# Shaping a minibinder for L-rhamnose mutarotase

The target was L-rhamnose mutarotase from Deinococcus, an enzyme that interconverts the α and β forms of the sugar.

Target sequence: MQRIASVIRLRPEHRDEYLRLHANPWPEVMATLRRVGVSNYSIFLHGDTLFSYLEFHGNSWEEAQAEIARDPKTREWWTHTDPCQEPVPGARPGEWWSTMTPVFLLE

Starting minibinder, 67 residues: SKEEIKEALKIAKKMYKYYEKIGDKENAERALYLYQNVGKNEIAFVTYERGWRNSPEKTKEKVLAMQ

The site combined a helical stretch of the target, from E62 to P83, with a proline- and glycine-rich loop running from Q85 to W97. The binder faced it with its second and third helices. Every structure and binding effect described here is a computational prediction, not a measurement.

Each mutant was made from the best design so far, called the template, and compared with it.

## The third helix and its charged partners

The first mutant, E42M+T47I+R50H+N54Q, ranked far worse than the starting design. In the template, binder E42 and R50 formed salt bridges with target R70 and D82. Binder T47 hydrogen-bonded to the backbone of target G94, and binder N54 rested against target D82. The mutant could not be placed reliably, perhaps because both charges and a hydroxyl went at once.

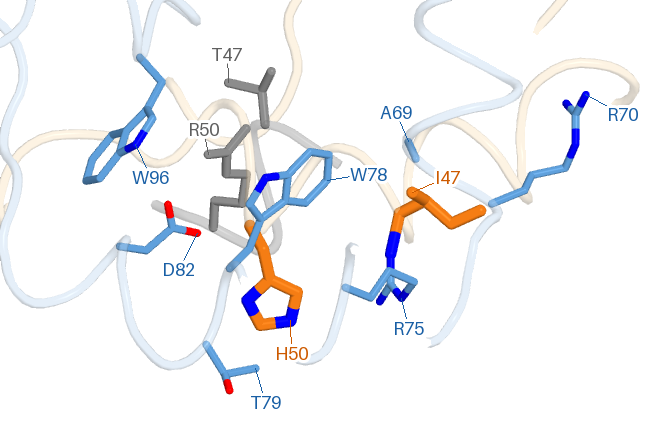
R50H and T47I near target W78, D82 and W96, with old side chains gray, new ones orange and target residues blue. The close-ups each come from a single predicted structure, whose polar contacts are dashed; the discussion ignores those that don't recur across predictions.

E26A+E42D+R50F was a far poorer predicted binder, with no dependable docking. Binder E26 had hydrogen-bonded to the backbone of target G90, which an alanine side chain cannot do. Phenylalanine might have suited the target's W78 and W96, which flanked binder R50, but offered no charge to target D82.

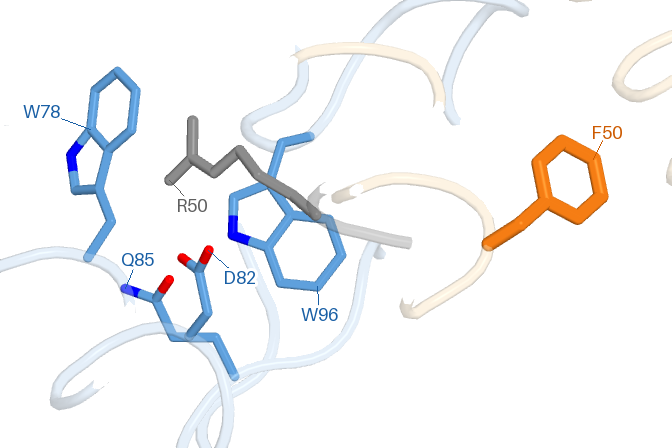
R50F, overlaid on the template's pose, beside target W78, D82 and W96.

The mutant E26A+E42L+E49H+G51E also ranked far worse, and its position was uncertain. It removed the binder acids that met target G90, R70 and R75, while adding one where binder G51 had grazed the largely nonpolar W96 of the target. Any of these could have hurt.

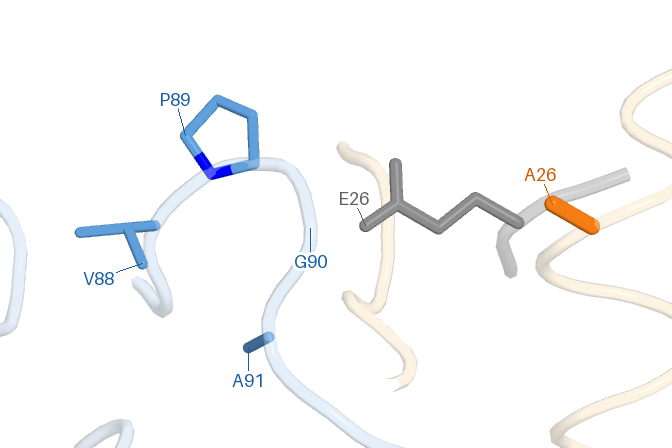
E26A, superimposed on the template's pose, near target P89, G90 and A91.

Y33W+N41R+E42F+R50Y gave a much poorer predicted binder, with no trustworthy arrangement. Aromatic rings replaced the charges facing target R70 and D82. The mutant also enlarged binder Y33, which had lain over target P93 and G94, and binder N41, which had brushed target E62.

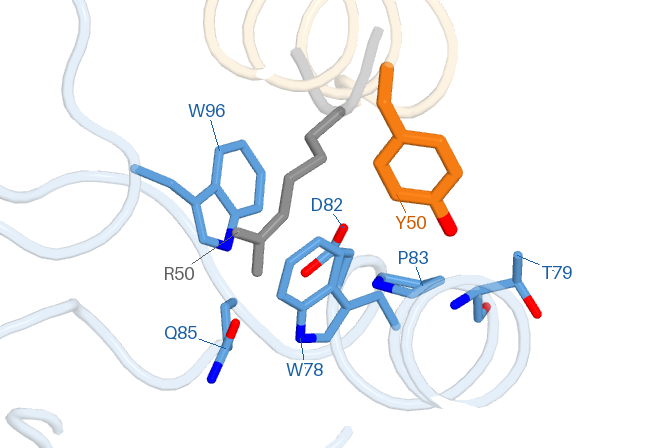
R50Y, placed in the template's pose, with target W78, D82 and W96.

With R30N+E49D+R50I, the design ranked far worse and its placement was unresolved. Binder R30 had only skimmed the target loop. The likelier costs were a shorter reach from binder position 49 to target R75 and the loss of the charge facing target D82.

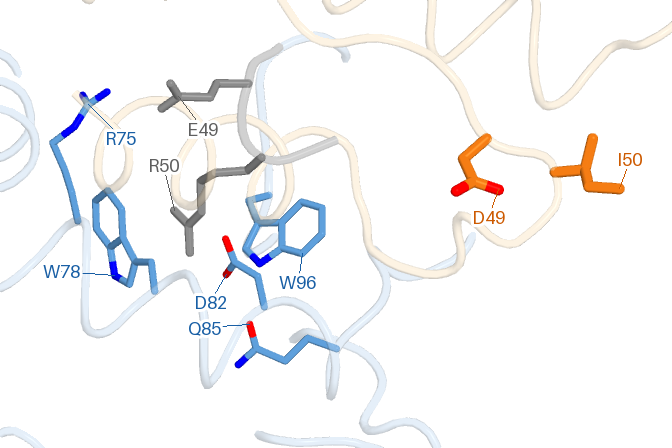
R50I and E49D, mapped onto the template's pose, near target R75, W78 and D82.

## The second helix and the target loop

R30E+Y33F+E42Q ranked far worse, yielding no credible complex. It reversed a binder charge near target R92 and took the hydroxyl off the ring over target P93. Glutamine kept roughly the shape of binder E42 but could not form its salt bridge with target R70.

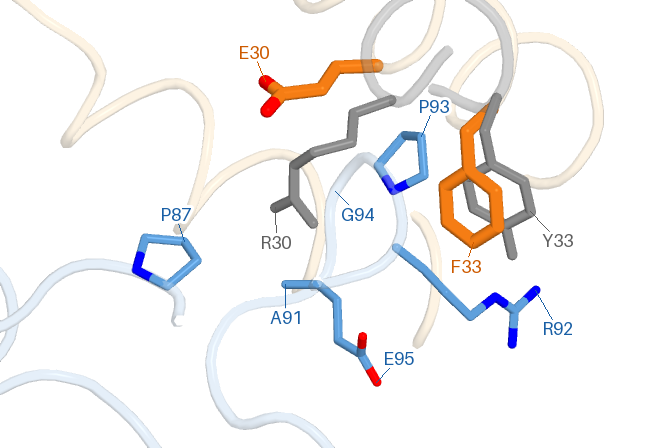
R30E and Y33F beside target R92, P93 and G94.

A far poorer predicted binder came from Y33W+E42A+N54L. Its docking was uncertain, but the changes had put a bigger ring by target P93, removed the acid facing target R70 and set a nonpolar group by target D82.

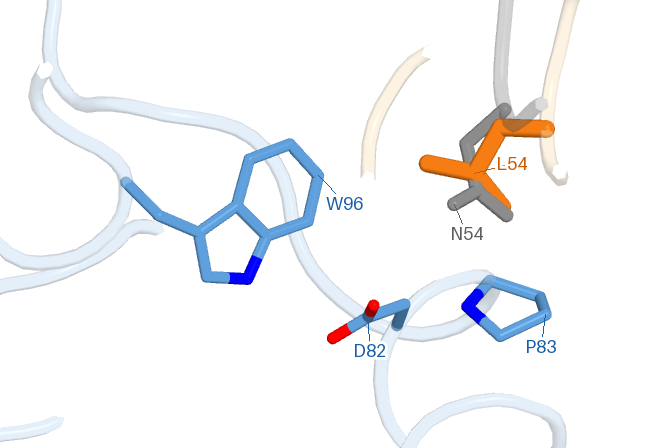
N54L near target D82, P83 and W96.

R30W+Y33D+E42P+N54Y ranked far worse and could not be positioned with confidence. Aspartate was a poor chemical substitute for the ring covering target P93, and proline could not pair with target R70. Bulky rings at binder positions 30 and 54 may have added crowding.

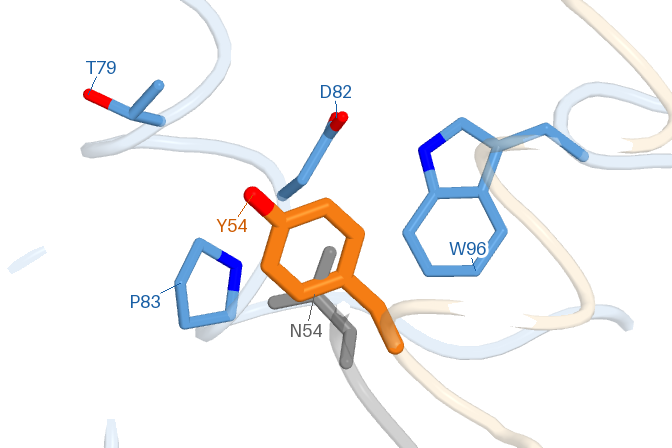
N54Y alongside target T79, D82 and W96.

The mutant E26D+E29P+Y33Q was a much poorer predicted binder, again without a reliable placement. All these binder positions had touched the target loop, at G90, P93 or G94. Proline, which lacks a backbone amide hydrogen, may also have distorted the binder's second helix.

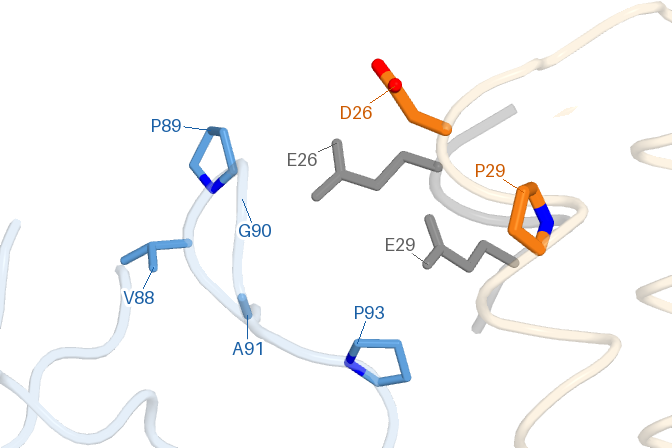
E26D and E29P, overlaid on the template's pose, near target G90 and P93.

## Nonpolar contacts along the third helix

I43L+V46L ranked worse. Binder I43 had leaned on target Q65, and binder V46 on target A69 and W78. The changes were conservative, and with no dependable model of the complex, the contacts did not explain the decline.

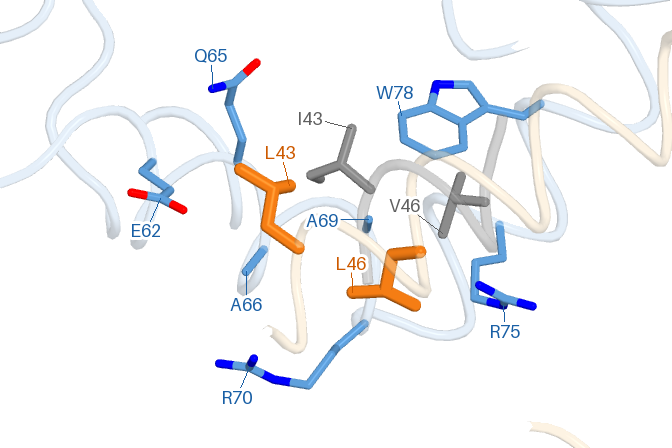
I43L and V46L facing target Q65, A66, A69 and W78.

E26N+R30I+V46W+E49D ranked far worse, and its docking was unsettled. Tryptophan may have been too large for the space binder V46 had filled by target A69 and W78. The binder's links to target G90 and R75 were altered as well, so the template remained the starting design.

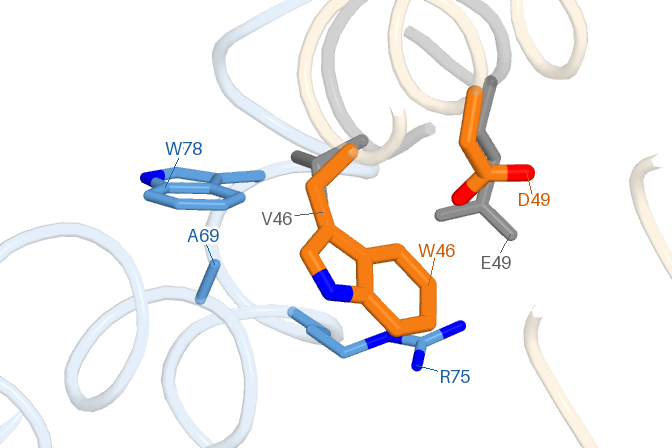
V46W and E49D near target A69, R75 and W78.

Y48F+G51F+S55T+Q67N was a far better predicted binder and became the template. Where binder G51 had only grazed target W96, F51 nestled against target P87, E95 and W96. The other changed residues made no consistent contact, so this ring probably drove the gain by covering proline and tryptophan surfaces that glycine could not. Binder N54 also reached target W96 and binder R53 reached target T79, while binder R50 fitted less closely against target D82.

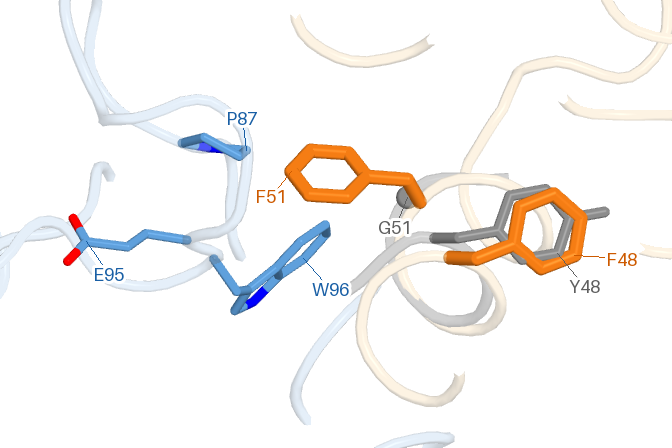
G51F and Y48F, with target P87, E95 and W96.

E29D+E42D+E49M+F51W ranked worse than this new template. Binder D42 preserved the salt bridge to target R70, but M49 lost the one to target R75, and D29 lost a faint touch on target P93. Binder W51 merely brushed target W96, suggesting that the larger ring fitted less well. A new hydrogen bond from binder R30 to the backbone of target E95 evidently did not compensate.

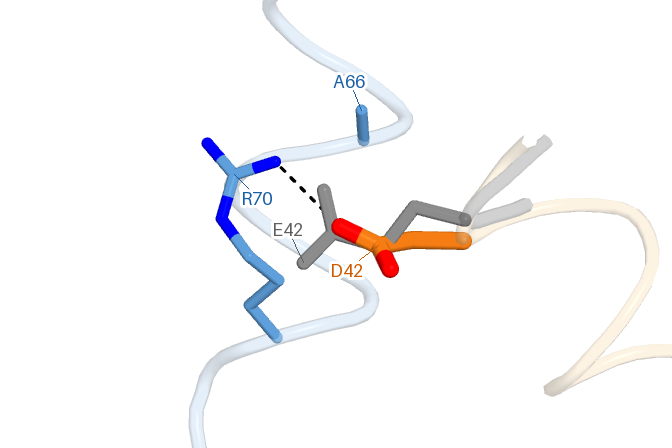
E42D beside target A66 and R70.

The mutant F45D+R53A ranked about the same and was not carried forward. Binder F45 had only skimmed target R75, but binder R53 had touched target T79 and formed a salt bridge with target D82. Neither replacement kept those contacts. That bridge therefore looked dispensable, perhaps because binder R50 also served target D82.

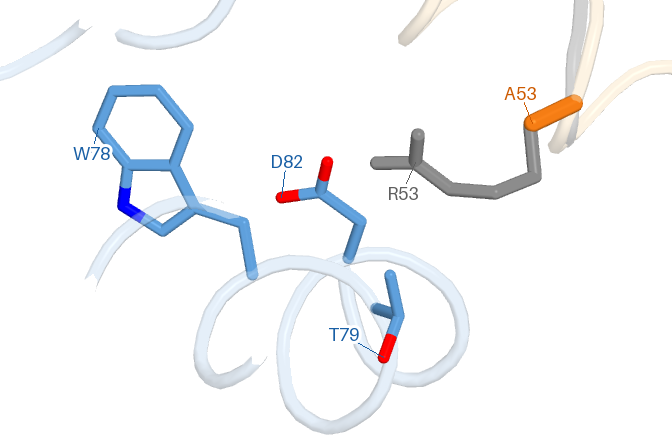
R53A near target W78, T79 and D82.

N41S+I43L+V46L ranked better and took over as the template. Binder S41 hydrogen-bonded to target E62, which N41 had hardly reached. Binder L43 added target E62 to its contacts with Q65 and A66, while binder L46 traded target W78 for A66 and R70, keeping A69. Binder N54 gained a hydrogen bond to target D82, though binder E42 and R53 lost some packing.

The same leucine pair had ranked worse on the starting design. Its value apparently depended on context, either the serine or the changes that arrived with binder F51.

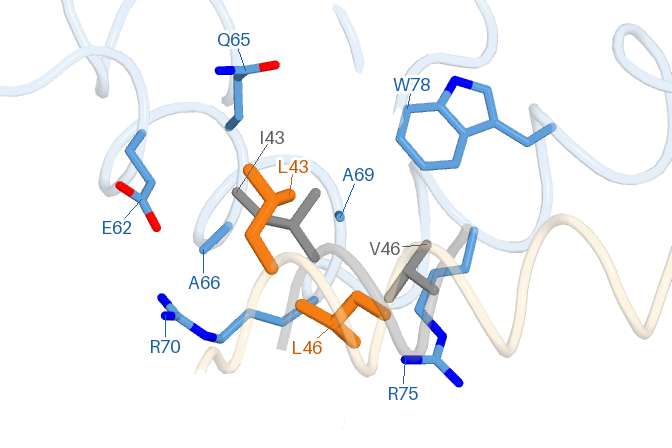
V46L and I43L against target E62, Q65, A66, A69 and R70.

E42L+L46K+N54L was a far poorer predicted binder that could not be docked reliably. It removed the salt bridge to target R70 and the hydrogen bond to target D82. It also put lysine where binder L46 had touched target A66, A69 and R70, plausibly burying a positive charge beside another.

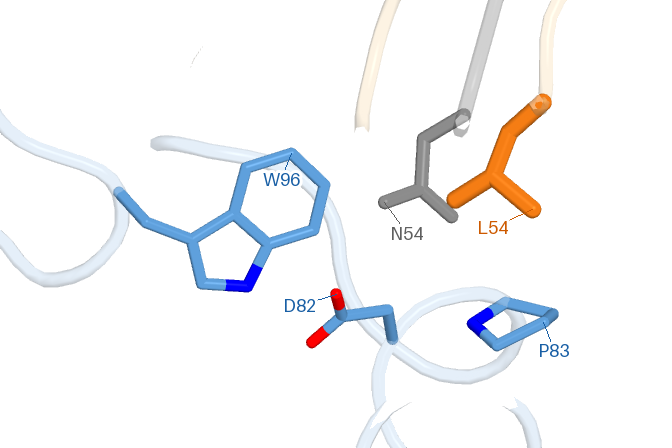
N54L, superimposed on the template's pose, near target D82 and W96.

## Around the loop's prolines

E4L+L34F ranked better and became the template. Binder position 4 stayed clear of the target, and binder F34 made only a glancing contact with target P93, which L34 had not reached. Binder T47 lost its packing against target G94. These small shifts did not clearly explain the gain.

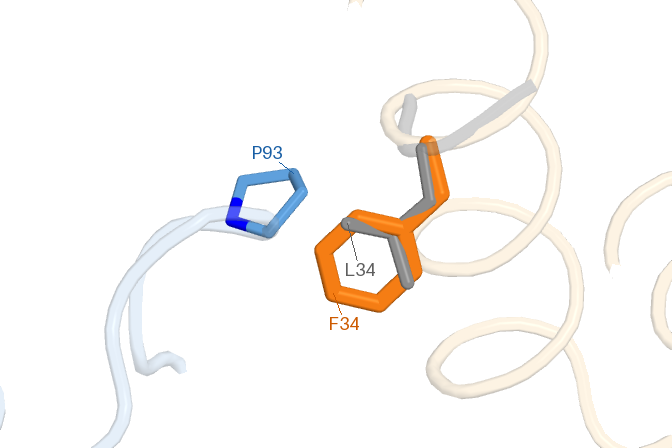
L34F beside target P93.

F51L+R53L ranked far worse. Binder L51 kept none of the ring's contacts with target P87, E95 and W96. Binder L53 lost the salt bridge to target D82, though it also relieved a close approach to the like-charged target R75, and binder L46 slipped off target R70. Since R53A had been tolerated, losing the phenylalanine was the likelier cause.

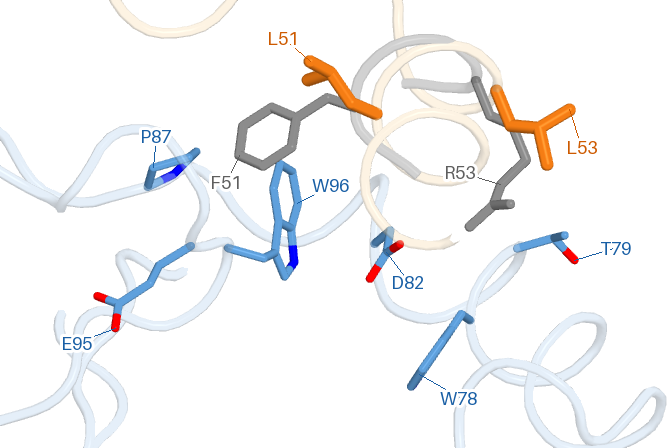
F51L and R53L with target D82, P87, E95 and W96.

## The interface as a whole

The best design carried E4L+L34F+N41S+I43L+V46L+Y48F+G51F+S55T+Q67N. It ranked far better than the start, and its interface was predicted with confidence.

Final sequence: SKELIKEALKIAKKMYKYYEKIGDKENAERALYFYQNVGKSELAFLTFERFWRNTPEKTKEKVLAMN

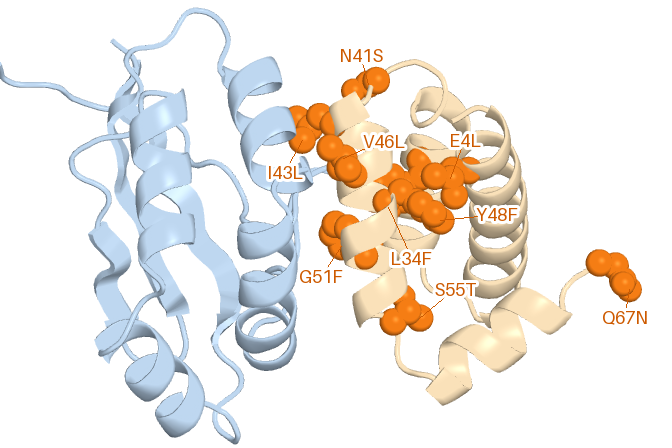
The final complex, with the target pale blue, the binder pale orange and side chains that differ from the start as orange spheres.

The predictions favored phenylalanine at binder position 51, against target P87, E95 and W96; mutants with leucine, tryptophan or glutamate there ranked worse. With that ring present, they favored leucines at binder positions 43 and 46 along the target's E62 to R70 stretch, together with a serine at 41 bonding to target E62.

They also favored matched charges: an acid at binder position 42 for target R70, glutamate at 49 for target R75, and arginine at 50 for target D82, supported by asparagine at 54. Binder R53 appeared optional. Along the target loop, the best design kept binder E26 bonded to G90 and binder Y33 over P93 and G94.

The predictions argued against neutralizing binder positions 42, 49 or 50, placing tryptophan or lysine at 46, and introducing proline into the contacting helices. Because changes were always tested in groups, each of these preferences is an inference rather than an isolated effect.